A nanobody against a helical surface of a Leisingera recombinase family protein

The site on this recombinase family protein from Leisingera posed a problem of mixed chemistry. Along one helix, phenylalanines and leucines lay among aspartate, glutamate, lysine and arginine side chains. Covering such a surface means shielding its nonpolar groups from water while leaving the charges beside them either solvated or paired.

The target sequence was: MTNPNTPSTQRCAALYLRSAVADDAAIEDQRRRCSAHAKAQSFSVGEVFSDNGASGMAERSGLQALRTCIESGRAEVVIATDPARIYRDIDKANEFRRFCEQHGVEIVLADQLAAADETFKALFDRLREEELARMEGRE

The starting nanobody was: EVQLVESGGGLVQTGGSLRLSCTASGSISSFEALGWYRQVPGTQYELVAGIMSSGVTVYEDSVKGRFTISRDNAKNTLYLQMNSLKPEDTGMYYCAGRRSSSSSSSWGQGTQVTVSS

Modelled complex:
């Protein structure tokens, strides 16, 4: 079921997927996780870029296409599962972050945000349990 | 679905202050828990502060005494007052909310905080 209505504030996300060794299943797993995250954040999913069988230390055709997408204003968010998909080199990762900032693009990391969401749920559950116990104890 | 939007980030010098705001497209009072998370790219997201509808708060140890979370249901806004800012407070700050333990969380898109020395 598609959602045909897009409010003027809905952000368009581009996905970036990469496997160092050619592995179609790894690429599809990344696509699934990034798409699920975009849905949870109410992002629309635009273009998907991938480099299947490419090193995170080198320049890649899919990554170059992503940069062009960003320069053209076609995406407002870039989603990858984790930062090593984009660059394993910290200096290049920092350059890419600054590049995205210059174009008003946010980098979203689906796996690390999903883990944060689970910690938020666990915290909520613990504090609610403590509140209920205190209310019962006051009787 | 209720959307959360952060604002108030920016560049500030060590020792400075910022106030972050998080506005909901629906009623913020519908959330039983609200929180602020932060991330430096390449690191884990960490909880900064949380607030329950009961008023109970929690803070990450490194921000206790410097940051204050509050909510104003009349203004439909969650706040994070950040004082005595340090370079290690630099990161993307996200607002998050939950209505119940069985619901998915709502997350904002983030606002950048940069603390220069």
């Amino acid at each position: 079921m598609t959602n045909p209505n897009t409010p003027s504030t809905q952000r368009c996300a581009a996905l970036y997927l990469r496997s160092a060794v050619a592995d179609d299943a790894a690429i599809e797993d990344q696509r699934r996780r990034c798409s699920a995250h975009a849905k949870a954040q109410s992002f629309s999913v635009g273009e998907v870029f991938s480099d299947n069988g490419a090193s995170g230390m080198a320049e890649r055709s899919g990554l170059q296409a992503l940069r062009t997408c960003i320069e053209s204003g076609r995406a407002e968010v870039v989603i990858a599962t984790d930062p090593a998909r984009i660059y394993r080199d910290i200096d290049k990762a920092n350059e890419f972050r600054r590049f995205c900032e210059q174009h008003g693009v946010e980098i979203v990391l689906a796996d690390q945000l999903a883990a944060a969401d689970e910690t938020f749920k666990a915290l909520f559950d613990r504090l609610r349990e403590e509140e209920l116990a205190r209310m019962e104890g006051r009787e | 679905e209720v959307q959360l939007v952060e604002s108030g980030g920016g560049l500030v010098q060590t020792g400075g202050s910022l106030r972050l705001s998080c506005t909901a497209s629906g009623s913020i009072s519908s959330f039983e828990a609200l929180g602020w998370y932060r991330q430096v790219p390449g690191t884990q997201y960490e909880l900064v502060a949380g607030i329950m509808s009961s008023g109970v708060t929690v803070y990450e140890d490194s921000v206790k005494g410097r940051f204050t979370i509050s909510r104003d249901n009349a203004k439909n806004t969650l706040y994070l007052q950040m004082n005595s800012l340090k370079p290690e407070d630099t990161g993307m700050y996200y607002c998050a909310g939950r209505r119940s333990s069985s619901s998915s969380s709502s997350w904002g898109q983030g606002t950048q905080v940069t603390v220069s020395s």

Residues are numbered sequentially along each chain, not by an antibody scheme. All structures and outcomes reported here were predicted by a structural model and, though plausible, have not been tested by experiment.

In the starting complex, binder residues A33 in CDR1 and R98 in CDR3 lay against target F120 and F124, while CDR2 reached target L123, L127 and E131. The framework also took part, with Y37, Y45 and W107 gathered around target A116. Each replacement was made in the template, meaning the best nanobody up to that point, and the resulting variant was compared with it.

(1) S100→R, in CDR3, scored below the template. The serine had only grazed target F124, and with arginine the model found no reliable arrangement of the complex. A long cation may have been unwelcome near target R128, although no contact could confirm this.

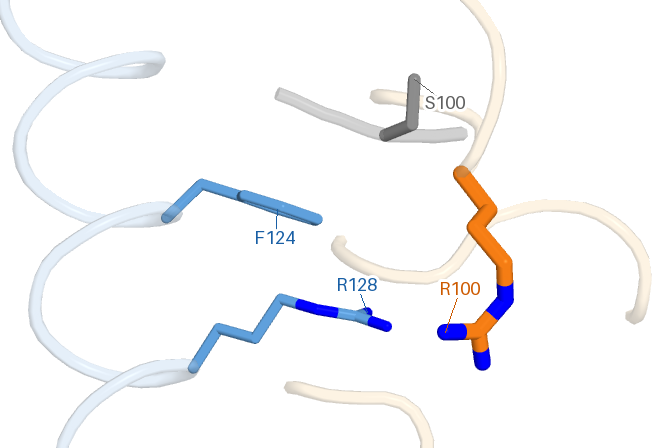
S100→R is shown on the template's pose near target F124 and R128, with the old side chain gray, the new one orange and target residues blue. In every panel, a dashed line is a polar contact in that particular model; the text goes by what most predictions agree on, which may be fewer bonds.

(2) S105→R, further along CDR3, made the nanobody less likely to bind, by the model. The serine had formed a hydrogen bond to target D117. Arginine could in principle pair with that carboxylate, but the variant could not be placed with confidence, suggesting that opposite charge was no substitute for a short polar side chain.

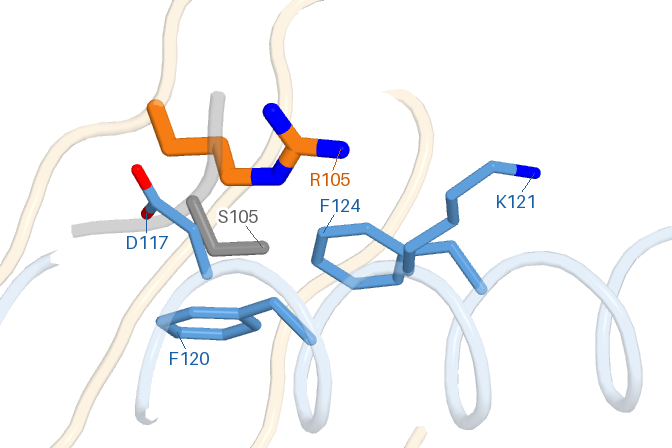
S105→R is shown with target D117, F120, K121 and F124.

(3) S105→F also scored below the template. A phenyl ring cannot donate the serine's hydrogen bond to target D117, and no dependable pose emerged to show it stacking on nearby target F120 instead.

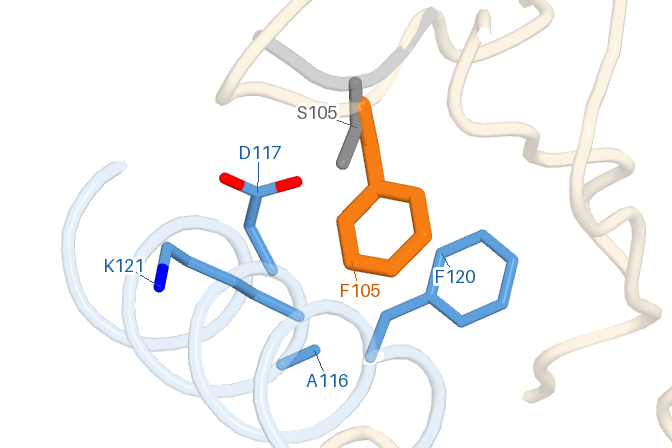
S105→F is overlaid on the template's pose beside target A116, D117, F120 and K121.

(4) With V56→P in CDR2, binding was predicted to be less likely. The valine had made only glancing contact with target L127 and E131, yet the variant's placement became uncertain. Proline lacks an amide hydrogen and restricts the backbone, so it may have distorted the segment carrying binder S54 and V58.

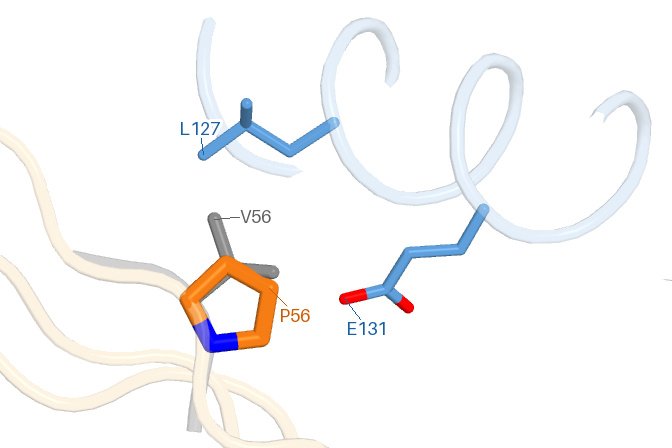
V56→P is overlaid on the template's pose near target L127 and E131.

(5) S100→A scored about level with the template and was not kept. The alanine had no persistent target contact. Elsewhere, binder Q109 gained a hydrogen bond to the backbone of target Q41, while binder Q39 lost its bond to target Q112 and binder S101 its packing on target F124. The hydroxyl at position 100 therefore seemed dispensable, and the earlier arginine had probably suffered from its own bulk or charge.

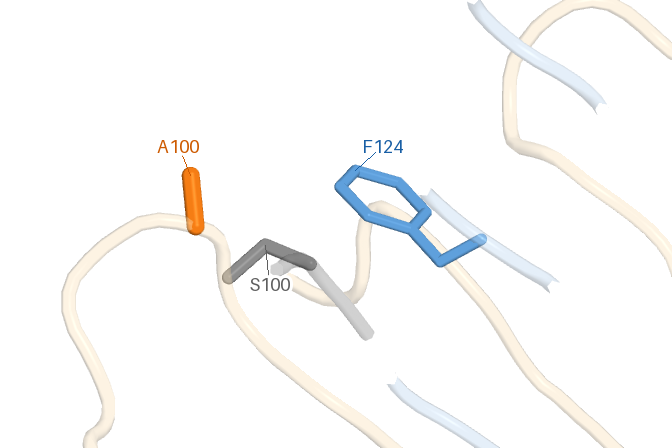
S100→A is shown with target F124.

(6) A33→P, in CDR1, lowered the predicted likelihood of binding. The alanine methyl had rested against target F120 and F124, whereas the proline variant had no well-defined pose. Since proline is also nonpolar, its effect on the backbone was the more plausible cause.

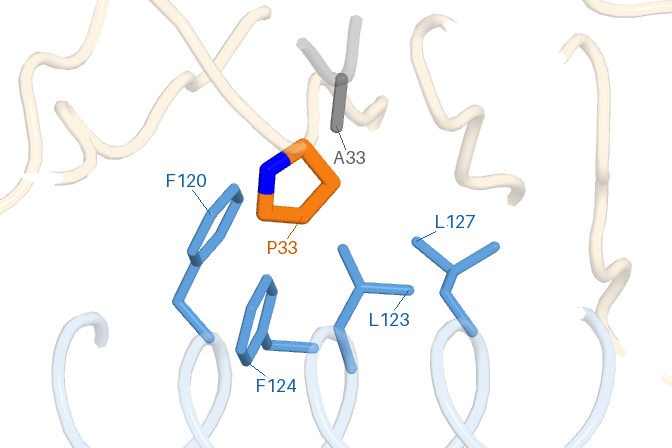
A33→P is shown with target F120, L123, F124 and L127.

(7) The S105→L variant scored below the template. Leucine removed the hydroxyl available to target D117, and the complex was again left unresolved. Cationic, aromatic and aliphatic replacements had now all done worse, consistent with a need for a small hydrogen-bonding residue at this point in CDR3.

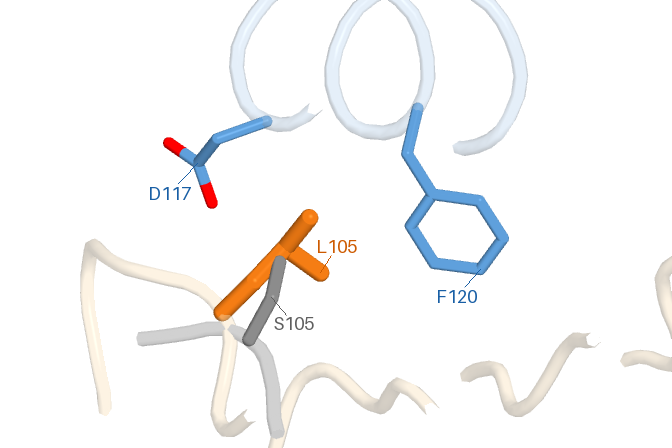
S105→L is shown with target D117 and F120.

(8) S101→T, in CDR3, was less likely to bind, by the model. The serine had lain against target F124. Threonine keeps the hydroxyl and adds only a methyl group, but it gave no trustworthy pose, perhaps because branching next to the backbone did not suit this part of the loop.

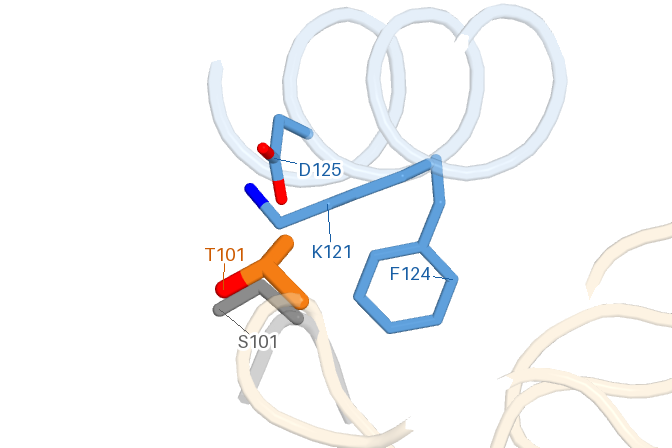
S101→T is overlaid on the template's pose beside target K121, F124 and D125.

(9) A33→V scored below the template. Valine offered more nonpolar surface than the alanine that had touched target F120 and F124, but the model could not settle on a binding geometry. Like proline, valine puts its bulk close to the main chain, where there may have been little room.

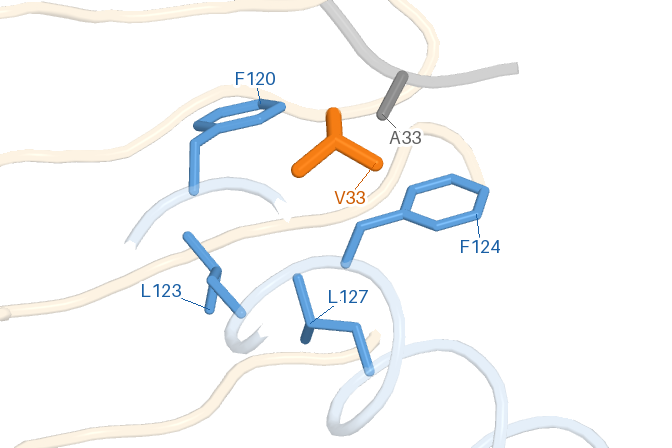
A33→V is shown with target F120, L123, F124 and L127.

(10) The model judged A96→R, at the base of CDR3, less likely to bind. The alanine had sat against target F120, and the arginine's contacts could not be established. A large charged group was probably hard to accommodate where a methyl had met an aromatic ring.

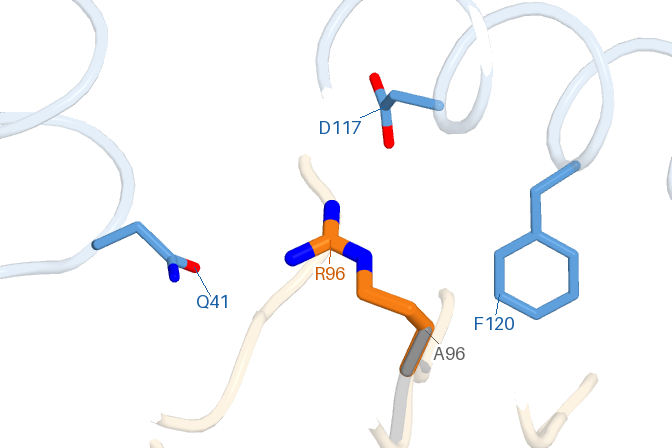
A96→R is overlaid on the template's pose near target Q41, D117 and F120.

(11) R98→L, in CDR3, fell below the template. The arginine had extended across target F120, K121 and F124, while the leucine variant had no convincing pose. Leucine is shorter and uncharged, so the position may have needed reach, a polar tip, or both.

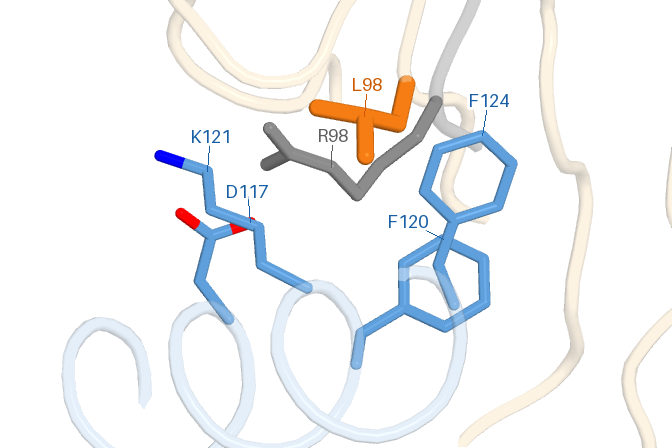
R98→L is shown with target D117, F120, K121 and F124.

(12) A33→L scored far above the template and was carried forward. Leucine retained the contacts with target F120 and F124 and added target L123, while binder V58 gained packing against target L127. These target residues lie on one face of the helix and form a continuous nonpolar patch. Leucine branches one carbon further out than valine, which probably let it reach into the patch without crowding or constraining its own backbone.

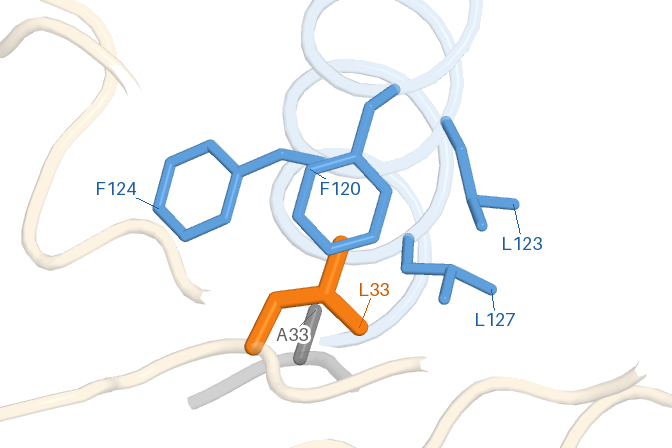
A33→L is shown with target F120, L123, F124 and L127.

(13) S104→P, in CDR3 of the L33 template, made binding far more likely, by the model, and this variant became the template. Neither serine nor proline held a lasting contact with the target. The gains appeared nearby, where binder R98 formed a salt bridge with target D117 and binder S101 a hydrogen bond to target K121. Proline plausibly acted indirectly, holding the loop in a shape that presented these side chains to the helix.

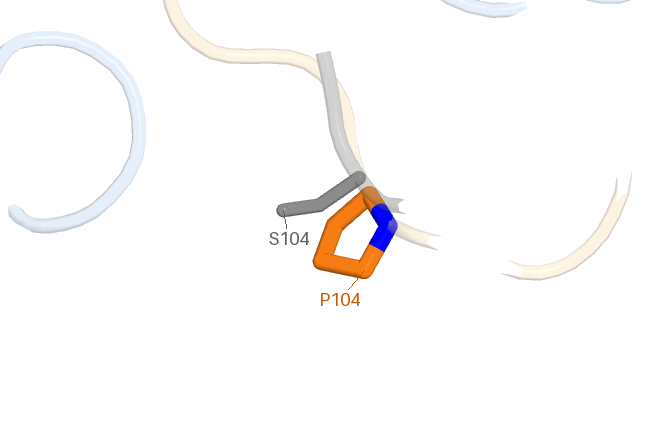
S104→P is shown with no target residue close enough to be drawn.

(14) G35→F, at the end of CDR1, scored far below the new template. The glycine had scarcely met target F120. Phenylalanine packed against it, but binder L33 lost that same ring, and binder Y37 lost its packing on target A116 and its hydrogen bond to target T119. New contacts, including binder Y37 with target L113 and binder M52 with target E131, did not compensate. The added ring appeared to displace neighbors that had already fitted well.

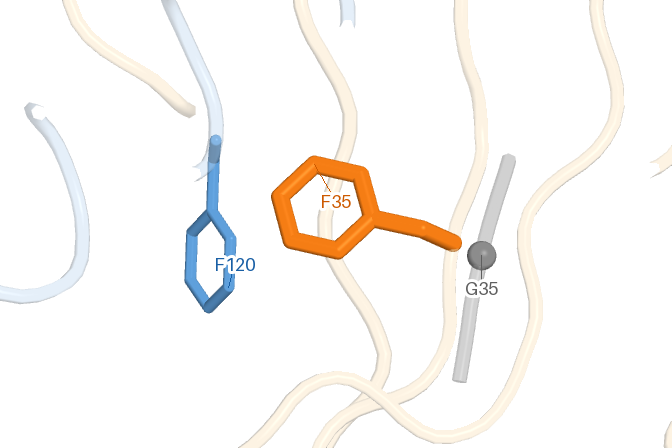
G35→F is shown with target F120.

(15) R99→S, in CDR3, left the predicted likelihood of binding essentially unchanged, and the template was retained. Both residues merely brushed target F124, so the arginine seemed to contribute little. Binder E32 came close to the like charge of target E131, without evident net cost.

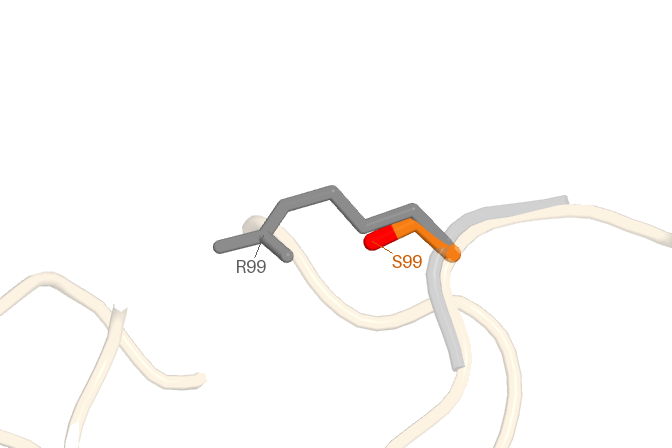
R99→S is shown without target residues, none being near enough to draw.

(16) S101→I scored below the template. The serine had hydrogen-bonded to target K121 and D125 while touching target F124, and isoleucine kept only the nonpolar contact. The salt bridge from binder R98 to target D117 also disappeared, although binder M52 gained contact with target F124. Together with the threonine result, this suggested that the position needed both a hydroxyl and a small, unbranched shape.

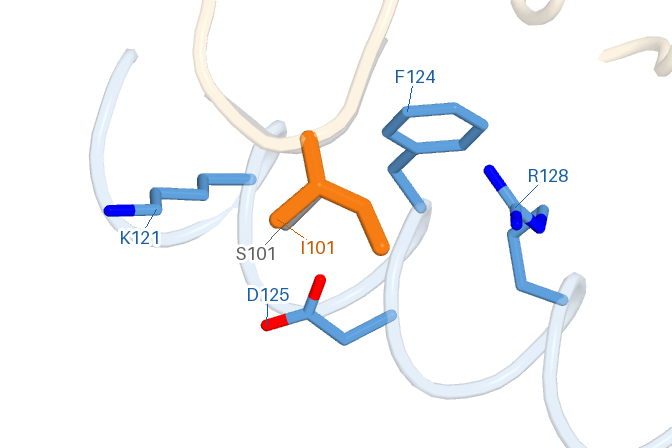
S101→I is shown with target K121, F124, D125 and R128.

(17) With R98→Y, the nanobody was far less likely to bind, by the model. Tyrosine preserved the packing on target F120, K121 and F124 but could not form the salt bridge with target D117. Binder S101 also lost its hold on target K121, F124 and D125. New hydrogen bonds, from binder S103 to target K121 and from the backbone of binder S105 to target D117, pointed to a rearranged loop. As with leucine, a side chain suited to packing apparently could not replace the charged arginine.

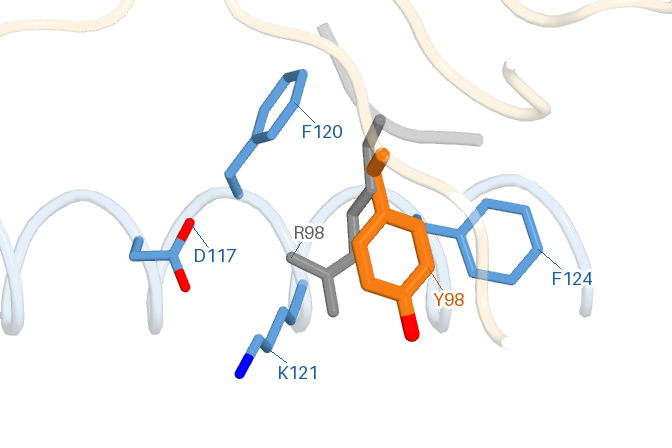
R98→Y is shown with target D117, F120, K121 and F124.

(18) L33→A, which restored the original CDR1 residue while keeping P104, scored far below the template. Alanine still touched target F120 and F124 but no longer reached target L123, and binder L47 lost that contact too. Further away, binder W107 lost its packing on target A40, and binder Q109 its bond to the backbone of target Q41. The leucine thus remained important alongside the proline, perhaps by helping to seat the whole nanobody.

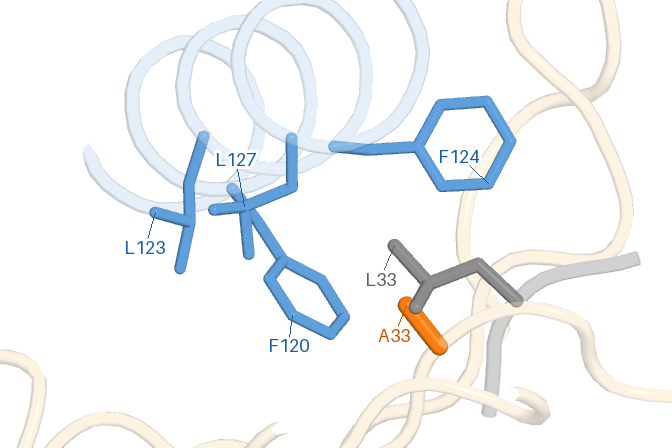
L33→A is shown with target F120, L123, F124 and L127.

The best design overall was variant 13, A33→L/S104→P, which scored far above the starting nanobody and had a confidently predicted interface.

Its sequence was: EVQLVESGGGLVQTGGSLRLSCTASGSISSFELLGWYRQVPGTQYELVAGIMSSGVTVYEDSVKGRFTISRDNAKNTLYLQMNSLKPEDTGMYYCAGRRSSSSPSSWGQGTQVTVSS

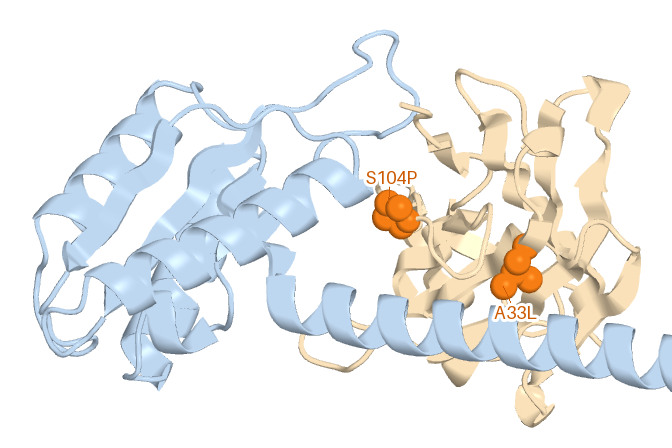
The final complex is shown with the target pale blue, the binder pale orange and the side chains that differ from the start as orange spheres.

The predictions favored a binder that covered the nonpolar face formed by target F120, L123, F124 and L127 and paired with the charges along its edge. On the nonpolar face they favored leucine at binder position 33 over alanine, valine or proline, with small residues at binder positions 35 and 96 leaving room for target F120. Binder L47, M52 and V58 covered the two target leucines. Framework residues Y37, Y45, W107 and Q109 extended the modelled interface toward target A116 and Q41, although no variant tested them.

Along the charged edge, the model preferred arginine at binder position 98 and serine at 105 for target D117, and serine at binder position 101 for target K121 and D125. Proline at binder position 104 seemed to support this arrangement without steady target contact, while positions 99 and 100 tolerated small replacements. The predictions weighed against proline at binder positions 33 and 56, bulky residues at 35 and 96, arginine at 100, enlargement of the serines at 101 and 105, and trading the charge at 98 for packing alone.